# A helical minibinder against a DUF1871 protein

Our target was a DUF1871 domain-containing protein from Planomicrobium.

Target sequence: MVNEEMNKQAGIIMEEWDPLALGGGMYSNPIIDVIEQLQLLDDPSGLAKQIQSIYQISFGIWIPLEKCVAVSYKLLALKFEAKNII

Starting binder: NNRRRSSSEEEEEEEEEALRIYREAMRTNNEITDKIIKKRGADDPEVARIISKFEAARIFMEELMAA

Predicted starting complex, target first:
């Protein structure tokens, strides 16, 4: 239950992030991969590097790391709320 | 109104955007770490580990922005 709600909310964050300005629904596969990494990682820079790599593999496009770090913090805030660490 | 002189102005706009992103990320970093400390206490080993990782991420971000 908690992980499912966390995953749903993380998906919403990543769809709204829309770093390539593609519009809704264009990021399903990379978002799945990002959510898997969110389960494994607690460090914002490590998660950011994984996000950058995932989008590079999916789209062939280098998203600036500062954007990846910023969204990583949002994802980690969500995870820590779901785990009652915040 | 159509002065796109352009690569210098684009670089300035990109730098301004990156700085806004950096400042927001650092604000969020502080909010998360403050909340964790208030909730669990700084002496909790899991809190200490998370704060250490967030500090490393802050340093990473500073190095990135200095480049």
């Amino acid at each position: 239950m908690v992980n499912e709600e966390m995953n749903k909310q993380a998906g919403i964050i990543m769809e709204e992030w829309d770093p390539l300005a593609l519009g809704g629904g264009m990021y399903s596969n990379p978002i799945i991969d990002v959510i898997e990494q969110l389960q494994l990682l607690d460090d914002p820079s490590g998660l950011a590097k994984q996000i950058q790599s995932i989008y590079q593999i999916s789209f062939g496009i280098w998203i600036p790391l500062e954007k990846c770090v910023a969204v990583s913090y949002k994802l980690l805030a969500l995870k820590f709320e779901a785990k009652n660490i915040i | 109104n159509n002065r796109r002189r352009s690569s210098s102005e684009e670089e300035e706009e990109e730098e301004e955007e990156a700085l806004r992103i950096y400042r927001e990320a650092m604000r969020t970093n502080n909010e998360i770490t403050d909340k964790i400390i208030k909730k669990r206490g700084a002496d909790d080993p899991e809190v200490a580990r998370i704060i250490s990782k967030f500090e490393a991420a802050r340093i990473f971000m500073e190095e990135l922005m200095a480049a």

Every structure and every binding outcome here was predicted by computer, and none was measured.

## The face around target Y73 and F80

We began with N29Y, I36A, K39Y and A57Q, a large predicted loss against the starting design, our first parent. In the parent, binder N29 hydrogen-bonded to target Y73, while the other three touched target P44, F80, I85 and I86. The candidate could not be placed reliably, so we cannot say which contacts failed.

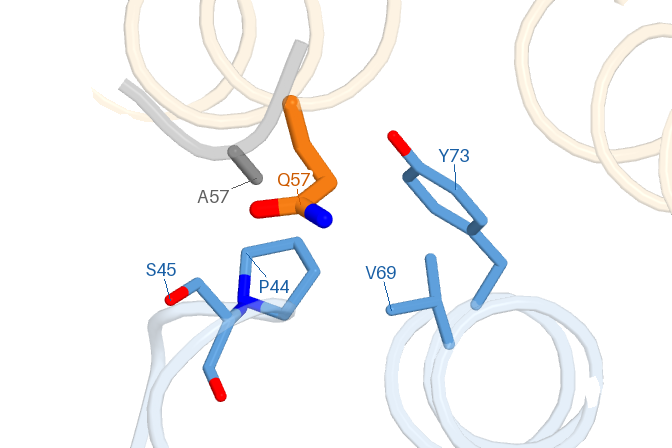
A57Q near target P44, S45, V69 and Y73, with the old side chain gray, the new one orange and target residues blue. Each close-up shows one of several predicted models, with close polar atoms joined by dashes; only those that persist from model to model count as bonds in the text.

The next candidate, I21T, N29D, F54M and M65Q, was predicted to bind more weakly. D29 preserved the hydrogen bond to target Y73, but M54 no longer reached target L76. Perhaps a flexible methionine filled this hydrophobic patch less well than a ring.

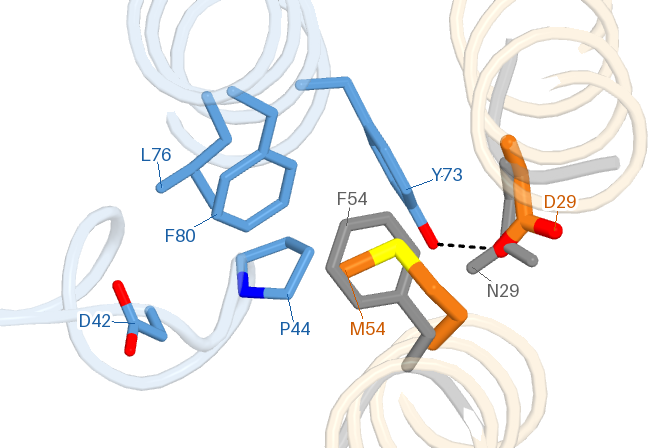
F54M and N29D with target D42, P44, Y73, L76 and F80.

With I32F and I36F, predicted binding was essentially unchanged, and the parent stayed. F32 traded target Y73 for I86, F36 left target F80, and binder N29 lost its hydrogen bond. New contacts elsewhere may have compensated.

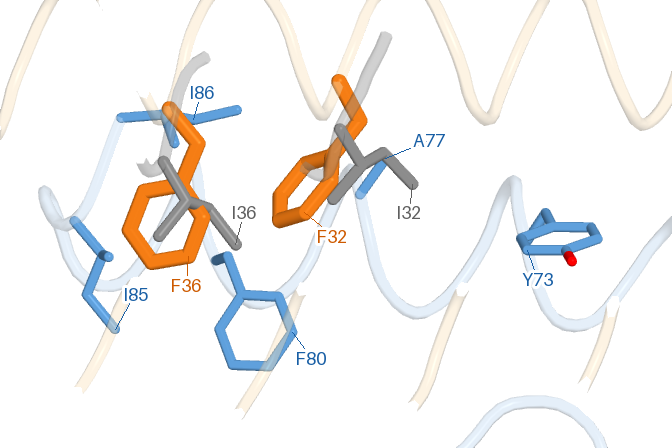
I32F and I36F with target Y73, A77, F80, I85 and I86.

I36L with K53Y was predicted to strengthen binding, and this became the parent. L36 held target I85 and I86 while giving up F80, and Y53 lay against target D42 and D43, as the lysine had. A broad ring might cover that loop better, but the contacts don't explain the gain.

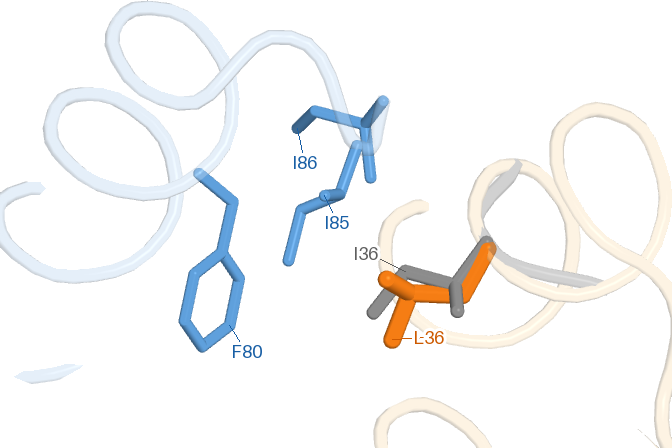
I36L beside target F80, I85 and I86.

Then came A25I and I32Y, predicted to destabilize the complex greatly. I25 added target V69 to the alanine's contacts with A70 and Y73, while Y32 lost target F80. Extra bulk where the helices meet may have shifted the binder.

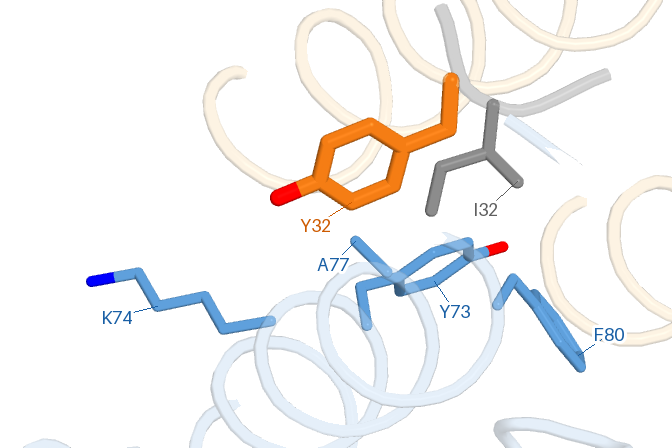
I32Y among target Y73, K74, A77 and F80.

A25V, I32Y, K35W and K39Q also gave a large predicted loss, with no trustworthy placement. In the parent, binder K35 touched target I86 and binder K39 hydrogen-bonded to target N84. Notice that both this candidate and the previous one enlarged A25 and carried I32Y, so either could be at fault.

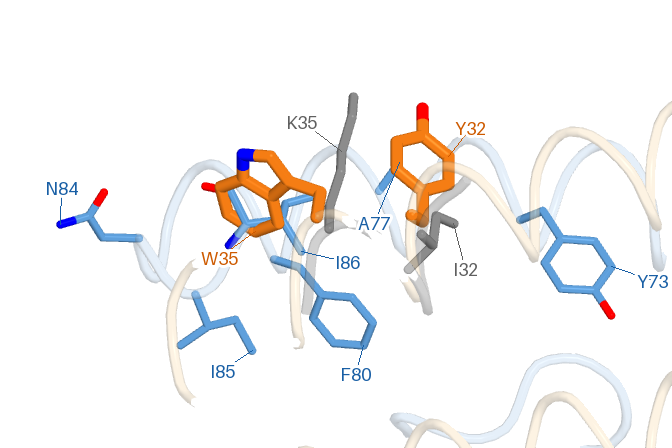
I32Y and K35W, laid onto the parent's pose, with target Y73, A77, F80, N84, I85 and I86.

## The target's D42 loop and its neighbors

E46K and F54W were predicted to weaken binding. The tryptophan kept all the phenylalanine's partners and added a hydrogen bond to the backbone of target D42. Reversing the charge at binder position 46, however, removed a salt bridge to target K83, a plausible cost.

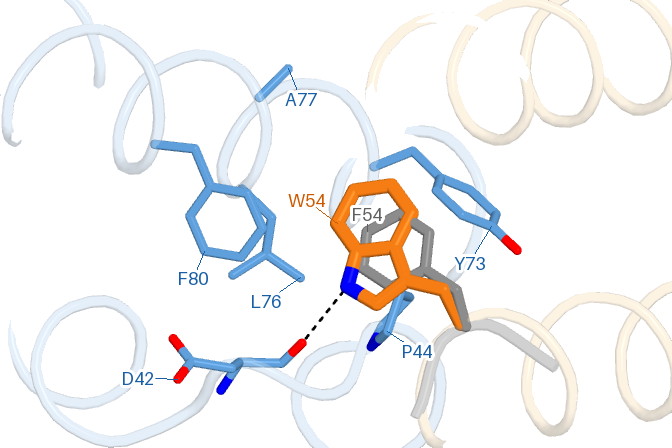
F54W with target D42, P44, Y73, L76, A77 and F80.

The candidate carrying K35H, I50Q and F54L was predicted to bind far more weakly. Where F54 had spanned target P44, Y73, L76 and F80, leucine reached only Y73. Q50 still met target F80, but brought a polar amide to an aromatic surface. Both changes probably impoverished the hydrophobic center.

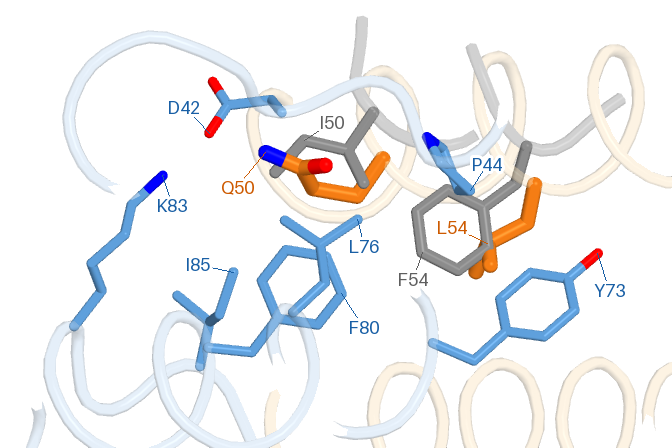
F54L and I50Q with target D42, P44, Y73, L76, F80, K83 and I85.

For E24M, K39A, Y53D and L64Q, the predicted loss was again large. D53 set a negative charge against target D43, where we would expect repulsion, and lost target D42. A39 gave up the hydrogen bond to target N84, and the salt bridges from binder E46 and R49 disappeared.

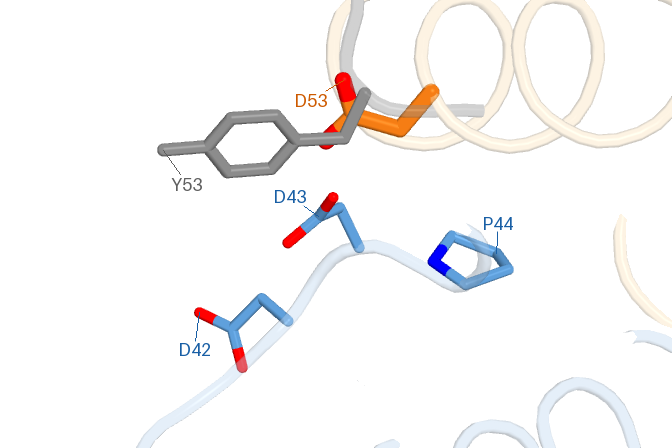
Y53D beside target D42, D43 and P44.

E17D, R49W and R58M were predicted to weaken binding sharply. The shorter D17 no longer reached target K67, and W49 could not replace arginine's salt bridge to target D42. M58 drew closer to target Y73, forming a backbone hydrogen bond, but binder N29 lost its own bond to that residue.

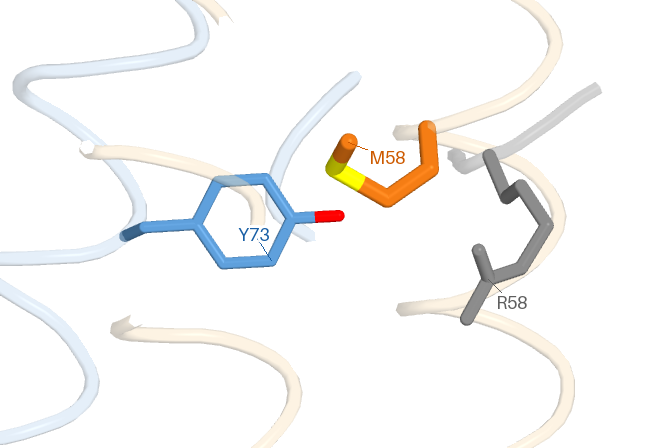
R58M next to target Y73.

## The target's tail and central helix

Combining L36I, R40Q and L64K produced a large predicted loss. I36 touched target F80 instead of I85 and I86, while Q40 gained a hydrogen bond to the backbone of target N84. At the other end, K64 only grazed target L65, suggesting that a charged side chain was a poor partner for that leucine.

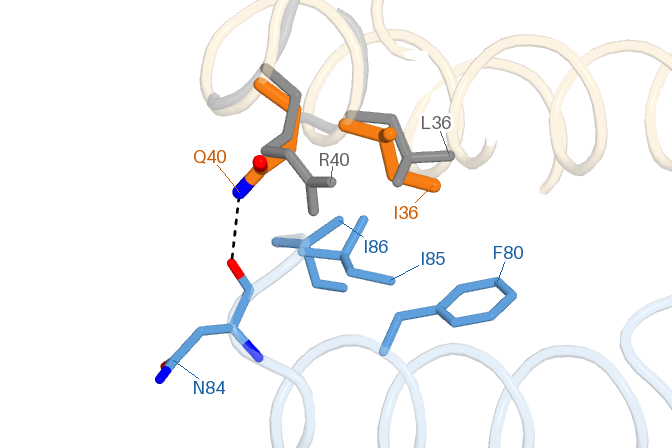
L36I and R40Q with target F80, N84, I85 and I86.

We next saw I32L, L36Y and I50L, predicted to bind much more weakly. In the parent, binder I32 and I50 both contacted target F80, and binder L36 met the target's tail. Even a swap between isomers changes shape, but without a dependable model of the complex, the cause remained unclear.

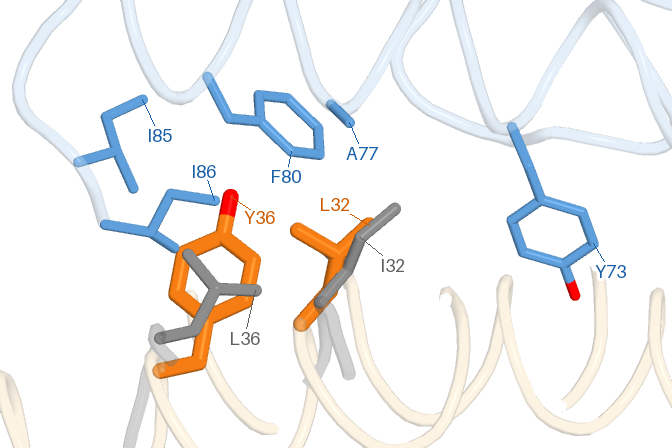
I32L and L36Y with target Y73, A77, F80, I85 and I86.

Pairing I21T with F54W was predicted to destabilize the complex. T21 only brushed target E66, K67 and A70, and W54 again bonded to the backbone of target D42. The salt bridge from binder E46 to target K83 vanished even though E46 was still present, so the larger ring may have displaced its neighbors.

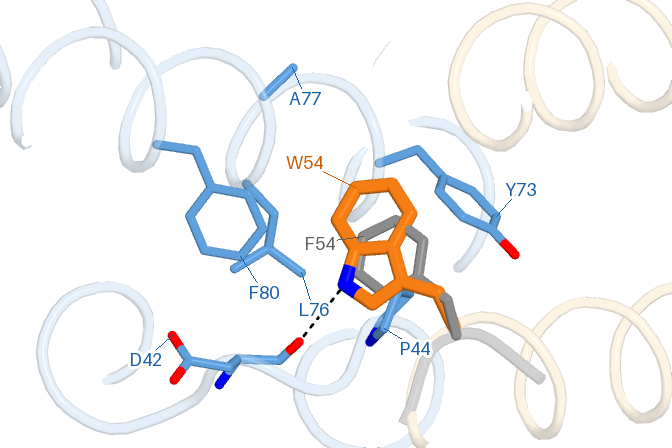
F54W amid target D42, P44, Y73, L76, A77 and F80.

N30D, R40L and A56G brought a predicted gain and were carried forward. Binder positions 30 and 56 had no consistent contact with the target before or after. L40 touched target I85, as the arginine had. Matching leucine to isoleucine makes chemical sense, though nothing isolated its contribution.

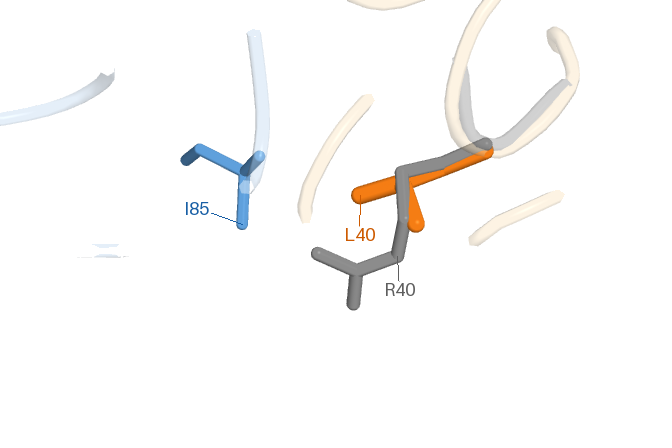
R40L beside target I85.

On this new parent, A18R and A57I were predicted to weaken binding greatly. R18 formed a salt bridge with target E66, and I57 reached beyond target P44 to S45 and Y73. Yet binder F54 lost target L76, and binder F60 lost target V69. Larger side chains may have wedged the surfaces apart.

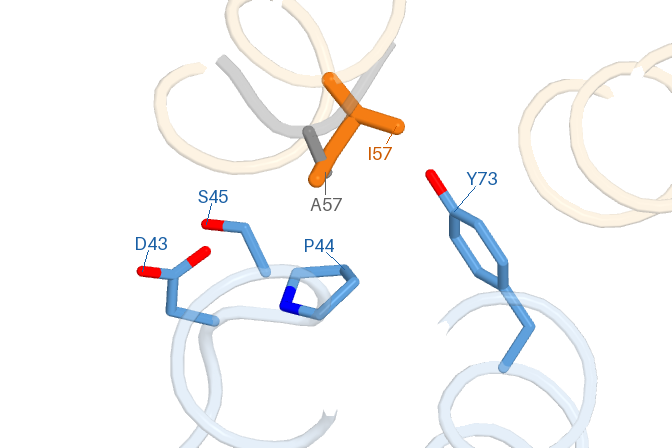
A57I with target D43, P44, S45 and Y73.

The candidate with I21T, T28L, E62N and L64I was predicted to bind more tightly, and it replaced the parent. L28 extended the threonine's contact with target Y73 to K74, which also gained a salt bridge from binder E24. T21 retained target E66 and K67, I64 retained target L65 but not E66, and binder position 62 stayed off the interface. Since I21T had also appeared in two losses, it may simply have been tolerated.

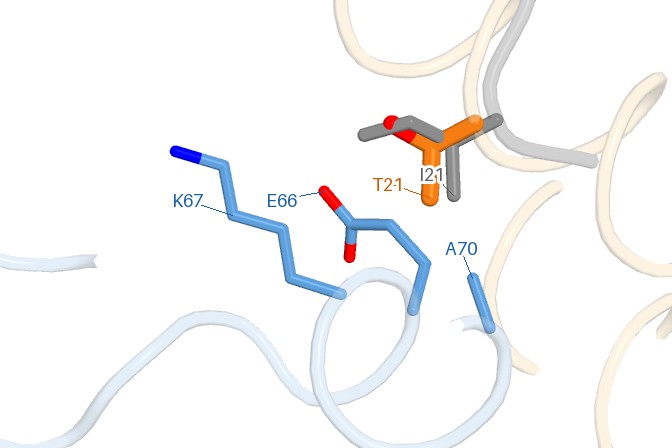
I21T beside target E66, K67 and A70.

K35L and R49N made no appreciable difference to predicted binding and were not kept. Leucine touched target I86 just as lysine had. N49 gave up the salt bridge to target D42, suggesting that this pair was dispensable here, or that the leucine offset its loss.

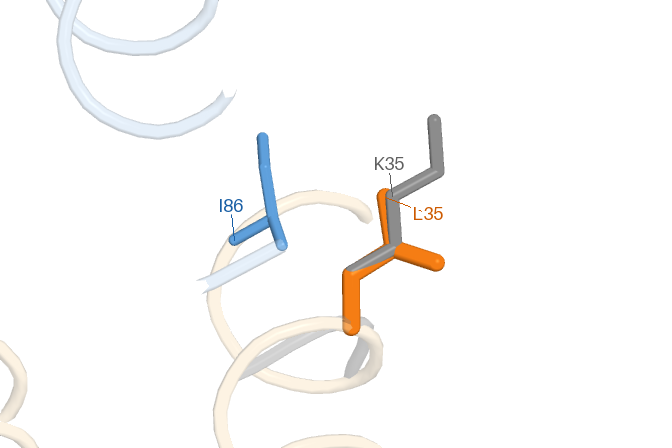
K35L next to target I86.

A large predicted loss followed E24D, A25D and I50V. The shorter D24 dropped the salt bridge to target K74. D25 lost target Y73 and put a charge against target A70, probably an unfavorable setting for it. V50 still reached target F80.

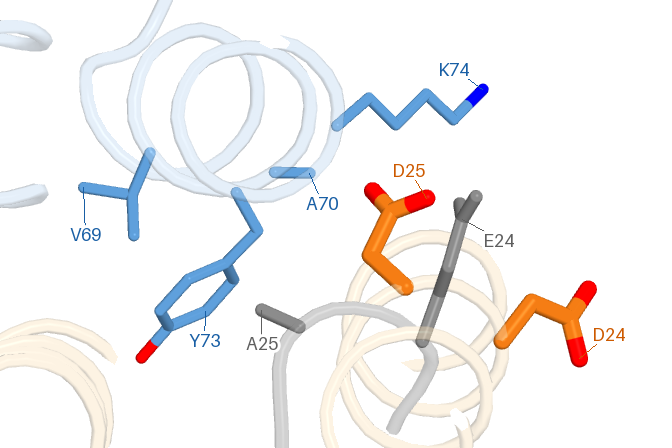
A25D and E24D with target V69, A70, Y73 and K74.

T21Y, I50W and R58L were predicted to destabilize the complex severely. Y21 kept the threonine's partners, and L58 lost a faint contact with target Y73. W50 spread from target F80 onto P44 and Y73, which binder F54 already covered. The salt bridges from binder E46 and R49 broke, possibly through crowding.

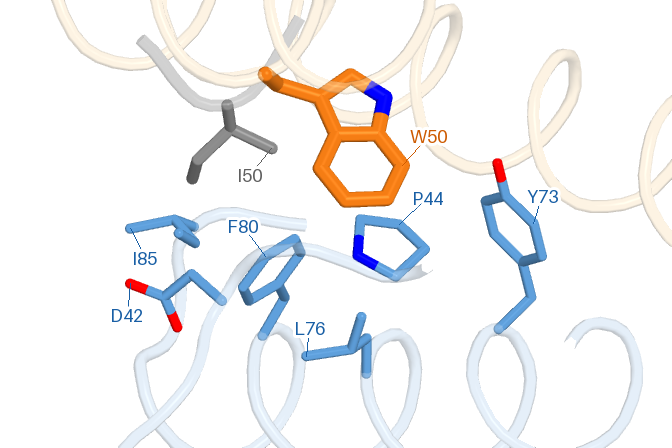
I50W with target D42, P44, Y73, L76, F80 and I85.

## What this target wants

The best design carried I21T, T28L, N30D, I36L, R40L, K53Y, A56G, E62N and L64I. It was predicted to bind far more tightly than the start, with a confidently modelled interface.

Final binder: NNRRRSSSEEEEEEEEEALRTYREAMRLNDEITDKLIKKLGADDPEVARIISYFEGARIFMNEIMAA

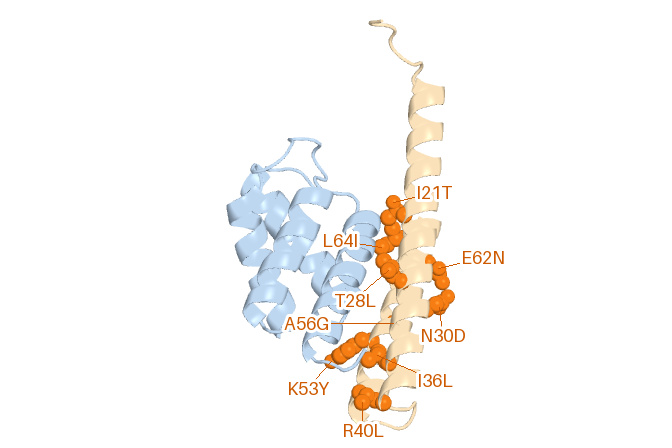
The final complex, with the target pale blue, the binder pale orange and side chains that differ from the start as orange spheres.

Substitutions always came in groups, so these lessons are inferences. The predictions favored a hydrophobic center, with binder I32, I50 and F54 against target F80, and binder L28 and the hydrogen-bonding N29 against target Y73. Phenylalanine appeared tolerable at binder position 32, whereas every candidate that replaced I50 or F54 was a predicted loss. So was every candidate that enlarged binder A25 or A57, which faced target A70 and P44.

At one end, the predictions favored binder L36 and L40 on the target's hydrophobic tail, with binder K39 bonding to target N84. At the other, they favored nonpolar binder F60, M61 and I64 around target L65 and V69. Along the edges, they favored binder Y53 over the acidic D42 loop of the target, and binder glutamates 17, 24 and 46 reaching target K67, K74 and K83.

They argued against shortening or reversing those glutamates, placing an acid at binder position 53, putting polar side chains at 50 or 64, and adding bulk where the helices already sat close.